The target was a ferric uptake regulation protein from Planctomycetota: MSHLGPHSDSSSADGARSRAASQEEAAPNPRGRTDLPPVPVAVSPTEKFREFLITRGQRLTPERRITVEEVFADHEHFDVETLAERLAAKSDGRRVSRSSVYRHVAAMEEAGLIRKIARQDDRDLYEHSYGYPHHDHLICRETGELIEFRSPELDAILERVAAEHGFRVEGHRLEVYGLSREARKPRPRRHSKLDRV

The starting design was a 79-residue minibinder: SGSQSSEGYYERMEKAFKEVHKLAQEFQRELQRDGLSLDMAERYLSRLKAILDKEGQSKNRNFEPLLEYFEKAVRVAKQ

Computed backbone of the complex, before any changes:
Amino acid sequence: MSHLGPHSDSSSADGARSRAASQEEAAPNPRGRTDLPPVPVAVSPTEKFREFLITRGQRLTPERRITVEEVFADHEHFDVETLAERLAAKSDGRRVSRSSVYRHVAAMEEAGLIRKIARQDDRDLYEHSYGYPHHDHLICRETGELIEFRSPELDAILERVAAEHGFRVEGHRLEVYGLSREARKPRPRRHSKLDRV
Amino acid sequence: SGSQSSEGYYERMEKAFKEVHKLAQEFQRELQRDGLSLDMAERYLSRLKAILDKEGQSKNRNFEPLLEYFEKAVRVAKQ
Repeated sequence: MSHLGPHSDSSSADGARSRAASQEEAAPNPRGRTDLPPVPVAVSPTEKFREFLITRGQRLTPERRITVEEVFADHEHFDVETLAERLAAKSDGRRVSRSSVYRHVAAMEEAGLIRKIARQDDRDLYEHSYGYPHHDHLICRETGELIEFRSPELDAILERVAAEHGFRVEGHRLEVYGLSREARKPRPRRHSKLDRV
Repeated sequence: SGSQSSEGYYERMEKAFKEVHKLAQEFQRELQRDGLSLDMAERYLSRLKAILDKEGQSKNRNFEPLLEYFEKAVRVAKQ
């Protein structure tokens, strides 16, 4: 449960051991030690995927490398069908078959590089989860528009509720459904020149 | 695609990650040694932005957490 959290932070371990070994006094000013979390440090998505595959006795094949590179090269959200169509149509030695793309995306999700967000109709829609801070979503039920947000106030409420029940918050997932500004406009106009100059 | 293929972009992305990793380690060591100062926080934010710009990664969202971290460090140092 807590094995993967701050305990694996090797930079923190180096600092803690150095301070303990040297018998140095604690930092004289609390502003530098308590106000700033450890620097977020990460390897590339490609290297992270390689590390995951090794734990499964697998290798970062050219097709897997191409797939993770395409996912992380241009990024908001993506659907797997569109990605698969793009990679299947490549003629420059970077072609990946449609069925392979689906398998590679599943492996990337298992590796924690991407996560499925609220499904709309029959489409699997994904976002990056590696290297991104936690965020929640506003989702328009009519247009599918998705807005990422974070709210410190919401986080504080969740912490309070969890504490009232003897829980420590380790994470949450929140999706808020509603109507976007675009969906609430009266009579949307077509983007034709015939409608207006 | 030509010599400006997505492969060249990915090589620069990987280089940026390596340089940023080194920068983050330097900051952590300096922070532990000297504590936080405004000059230090501003210097590292500027260096981060320079690395990202040099490698064409200024719009790569995978670096947003680190950008936000150093922006927060500047804000904290001003207090």

The site combined an extended target loop, from L36 to S44, with a helical patch around F72 and a second loop carrying G131, Y132 and P133. The binder met it with its first and third helices. From the first, F17 rested on target V43, S44 and P45, while A24, F27 and Q28 gathered around target V39. From the third, Y69 lay along target L36 to P40, and R61 formed salt bridges with target E76 and E148. All structures and outcomes here were computed, and none was measured experimentally.

## Step 1: E14→R

I'd call E14→R neutral for predicted binding. In the binder's first helix, E14 had hydrogen-bonded to target S44. Arginine instead formed a salt bridge with target E69, but also came near the positive charges of target R65 and R94. The attraction may have been offset by that repulsion and the lost hydrogen bond. The starting design remained the current lead.

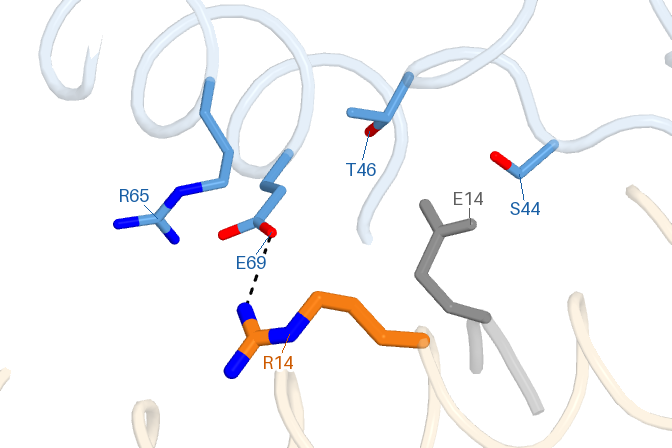
E14→R, with the old side chain in gray, the new one in orange, and target S44, T46, R65 and E69 in blue. Throughout, dashed lines are the polar contacts of just the one model drawn; the text follows the consensus of the predictions, so the two can differ.

## Step 2: Y44→F

For Y44→F, the prediction was binding unchanged from the current lead. The change removed a hydroxyl from a ring on the binder's second helix. Neither ring made lasting contact with the target, which probably explained the indifference, and Y44 stayed.

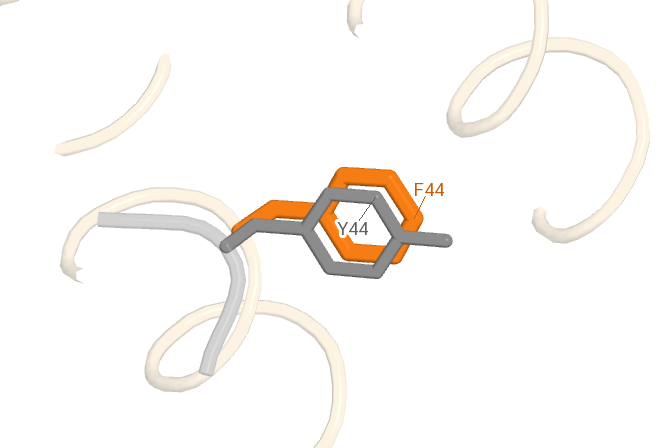
Y44→F, with no target residue near enough to draw.

## Step 3: H21→W

With H21→W, the binder's modelled hold on the target became looser. Histidine, in the first helix, had only grazed target V41 and A42, whereas tryptophan settled against V41 and V43. The added hydrophobic contact did not explain the loss, though the bulky indole may have been awkward to accommodate beside this loop. The change was dropped.

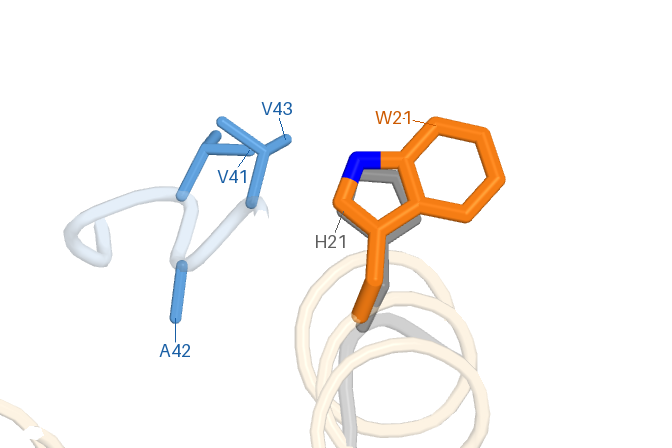
H21→W beside target V41, A42 and V43.

## Step 4: N60→D

N60→D seemed to leave predicted affinity intact. Neither residue at this binder loop position engaged the target steadily, yet the pose moved. Binder Y10 switched its hydrogen bond from target E70 to T46, binder M13 met target F72, and binder R61 lost its salt bridge to target E76. These exchanges apparently balanced, and N60 was retained.

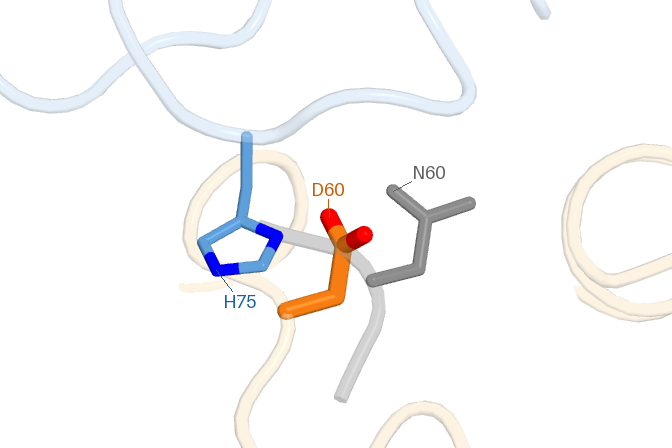
N60→D near target H75.

## Step 5: E68→Q

If tested, E68→Q would be expected to come out level with the current lead. Both side chains only brushed target P133 from the third helix. The glutamate had no salt bridge to the target to lose, so its charge probably mattered little. The change was not kept.

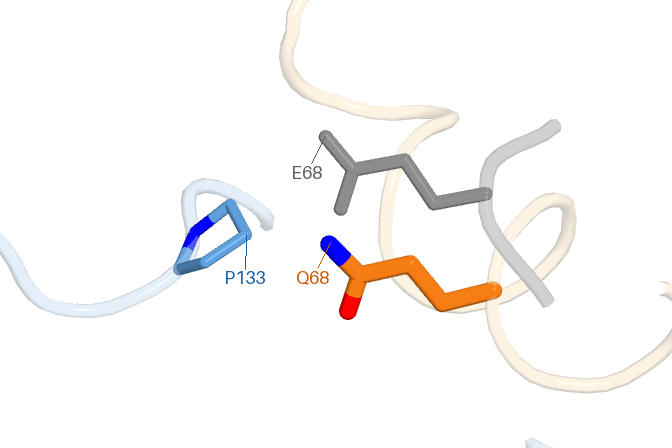
E68→Q beside target P133.

## Step 6: K72→Y

I'd call K72→Y a draw for predicted binding. Lysine, in the third helix, had leaned on target L36, and tyrosine lay against P37 instead. Binder L36 and V76 picked up contacts with target R33, but binder Q28 lost its hydrogen bond to the target V39 backbone, and binder R61 its salt bridge to target E148. Aromatic rings often suit proline, but here one set of contacts appeared simply to replace another. K72 stayed.

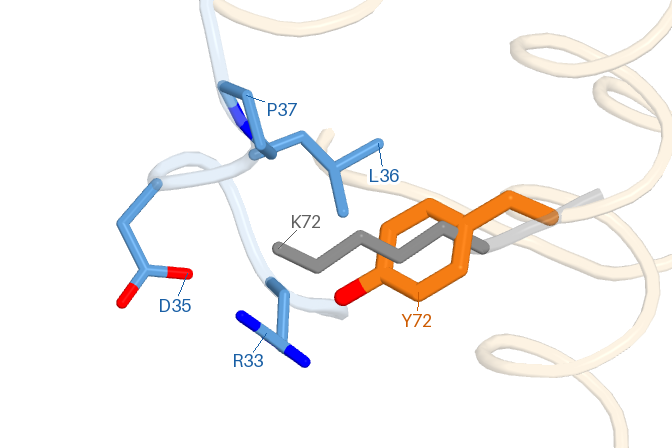
K72→Y with target R33, D35, L36 and P37.

## Step 7: Q32→S

For Q32→S, computed binding was essentially that of the current lead. Neither glutamine nor the shorter serine held on to the target from this first-helix position. Around target Y132, binder N62 gained packing while binder R61 lost a hydrogen bond, with no evident net effect. Q32 was retained.

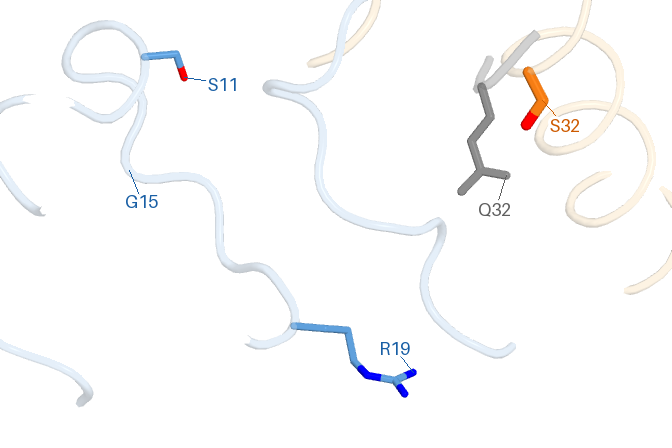
Q32→S with target S11, G15 and R19.

## Step 8: S1→N

With S1→N, the modelled hold was neither tighter nor looser. The binder's first residue sat in a loop with no persistent target partner before or after, so exchanging small polar side chains presumably had little to act on. The change was set aside.

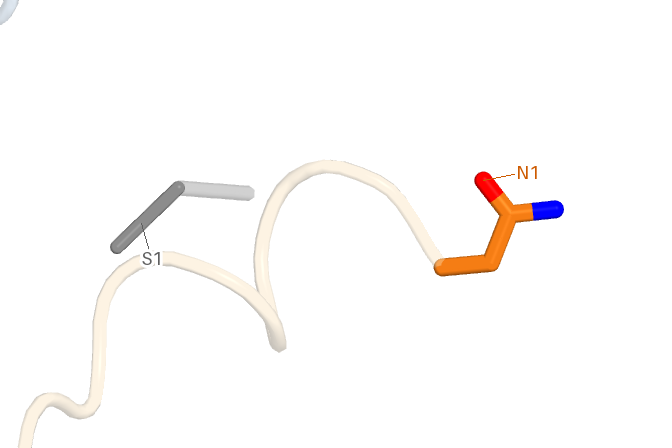
S1→N, with the old binder laid onto the new pose and no target residue near enough to draw.

## Step 9: S1→D

S1→D seemed to leave computed affinity where it was. Aspartate added a negative charge at the binder's tip but found no steady partner either. Elsewhere, binder Y10 left target R94, and packing by binder N62 replaced the hydrogen bond from binder R61 at target Y132. Serine, asparagine and aspartate looked interchangeable here, and serine stayed.

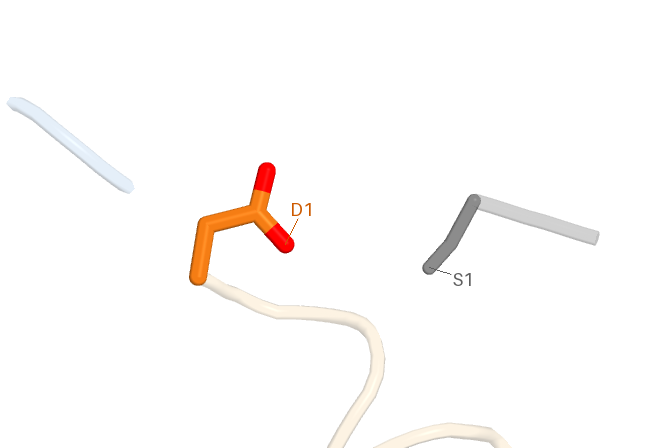
S1→D, with the old binder overlaid on the new pose and no target residue within drawing range.

## Step 10: S6→Q

In a test, S6→Q would be expected to match the current lead. In the binder's opening loop, serine had skimmed target E70, and the longer glutamine skimmed A73 and D74. Moving one glancing contact to another spot apparently bought nothing, so the starting design was still the current lead.

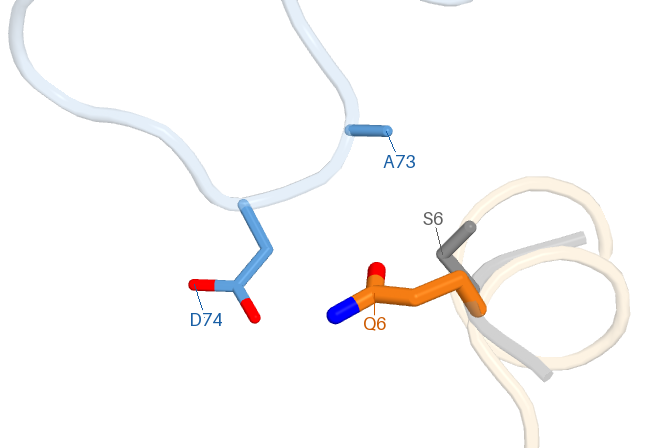
S6→Q near target A73 and D74, with the old binder laid onto the new pose.

## Step 11: P65→Y

I'd call P65→Y a winner for predicted binding, by a wide margin. Proline, in the third helix, had rested on target G131 and P133. Tyrosine kept those contacts and also reached target P40, spanning the two target loops, while its backbone hydrogen-bonded to the backbone of target G131. The larger ring probably filled the space between the loops better, and replacing proline restored a backbone NH, which may have helped the local geometry.

Contacts changed along the first helix too: binder Y10 exchanged target E70 and R94 for T46 and F72, and binder M13 met target P45. Binder R61 lost its hydrogen bond to target Y132. This design became the current lead.

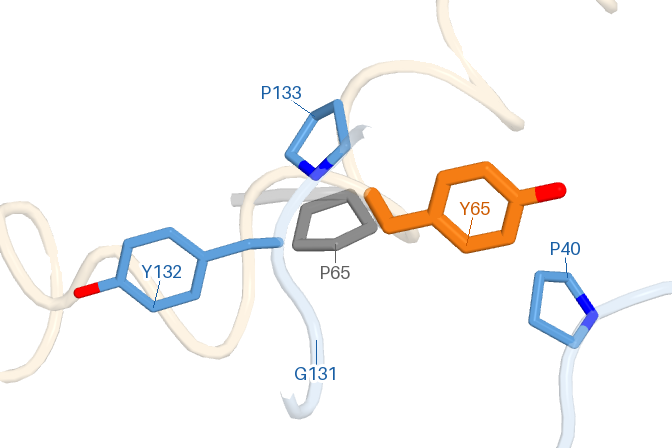
P65→Y with target P40, G131, Y132 and P133.

## Step 12: E64→W

For E64→W, the prediction was improved binding relative to the current lead. Next to Y65 in the third helix, glutamate had touched target P133 and made a backbone hydrogen bond with target G131. Tryptophan lay against both Y132 and P133 of the target, whose rings plausibly suited a broad indole better than a carboxylate.

Binder R61 also gained a salt bridge to target E127, and binder Y9 and V20 reached target D74 and A42, respectively. Some contacts went, including the hydrogen bond from binder N62 to target H128. The design carrying E64→W + P65→Y became the current lead.

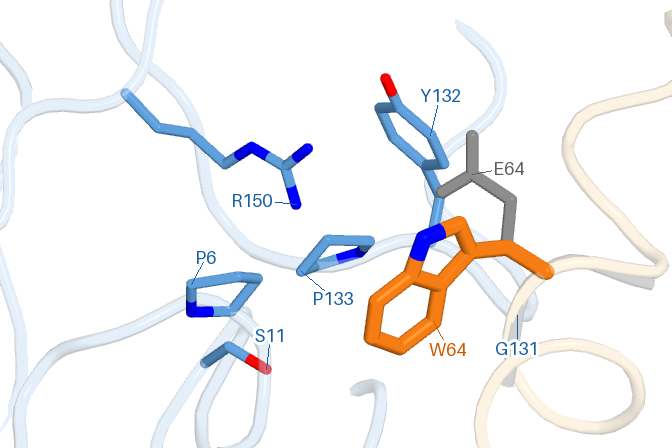
E64→W with target G131, Y132, P133 and other nearby residues, the old binder laid onto the new pose.

## Step 13: N62→Y

With N62→Y, the modelled hold became far looser. Asparagine, in the third helix, had fitted against target F72 and Y130 while hydrogen-bonding to the Y130 backbone. Tyrosine additionally touched target P45 and G131 but lost that bond. The binder shifted, separating its Y9, Y10 and M13 from target D74, F72 and P45, respectively, and bringing its E7 near the like charge of target D92. I suspect the ring was too large for a spot that suited a compact amide. N62 stayed.

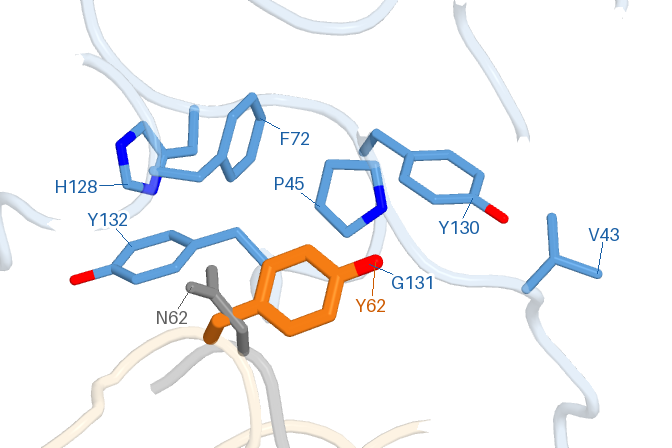
N62→Y among target V43, P45, F72, H128, Y130, G131 and Y132.

## Step 14: F17→Y

F17→Y seemed to diminish predicted affinity. Both rings lay on target A42 through P45 from the first helix, so the immediate contacts did not explain it. The pose moved, however: binder R61 lost its salt bridge to target E127 and its hydrogen bond to the target H128 backbone, although binder E7 gained a salt bridge to target R94. Perhaps the added hydroxyl could not be housed without displacing the binder. F17 was retained.

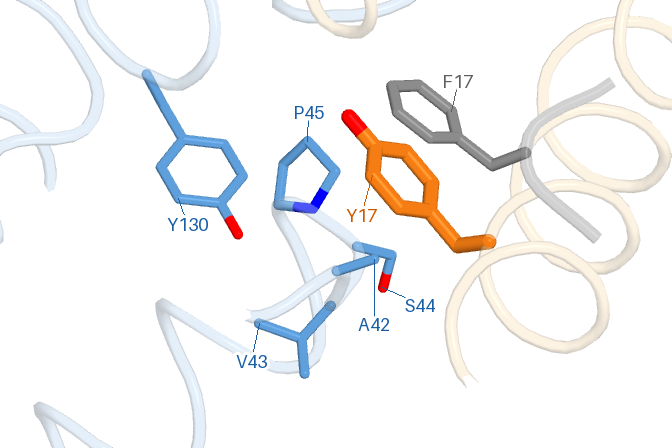
F17→Y against target A42, V43, S44, P45 and Y130.

## Step 15: F70→M

If tested, F70→M would be expected to fall far behind the current lead. Phenylalanine, in the third helix, had pressed on target V39, whereas methionine made no lasting target contact. The pose shifted, and binder V20 and A24 lost target A42 and V39, respectively, although binder F27 gained V39. The rigid ring may have both covered the valine and braced the binder's helices in a way flexible methionine could not. The change was dropped.

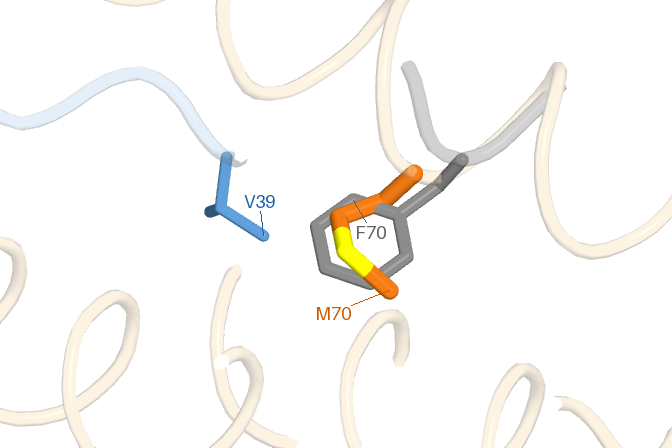
F70→M beside target V39.

## The resulting design

The best design carried E64→W + P65→Y and was predicted, with a confidently modelled interface, to bind far better than the start: SGSQSSEGYYERMEKAFKEVHKLAQEFQRELQRDGLSLDMAERYLSRLKAILDKEGQSKNRNFWYLLEYFEKAVRVAKQ

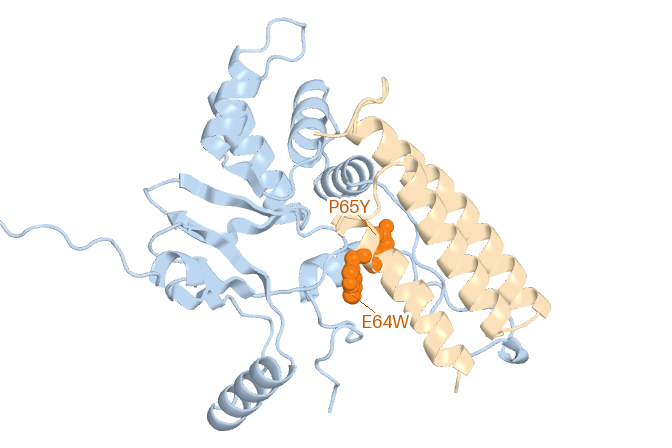
The whole final complex, with the target in pale blue, the binder in pale orange, and binder W64 and Y65 as orange spheres.

The predictions favored large aromatic side chains at binder positions 64 and 65. In the final complex, W64 covered target Y132 and P133. Y65 lay between target P40, Y130 and G131, with hydrogen bonds to Y130 and to the backbones of target V41, V43 and G131. Around this pair, the models preferred a compact hydrogen-bonding residue at binder position 62 and phenylalanine at 17 and 70, though each was compared with only one alternative. Binder Y69 along the proline-rich loop, Y10 on the helical patch and R61 among the target's glutamates also carried the interface, but were never varied.

The changes tried at binder positions 1, 6, 14, 32, 44, 60, 68 and 72 made little predicted difference, and extra bulk did not help everywhere. The predictions favored placing rings against the target's G131 to P133 loop while avoiding tryptophan at binder position 21, tyrosine at 17 or 62, and methionine at 70.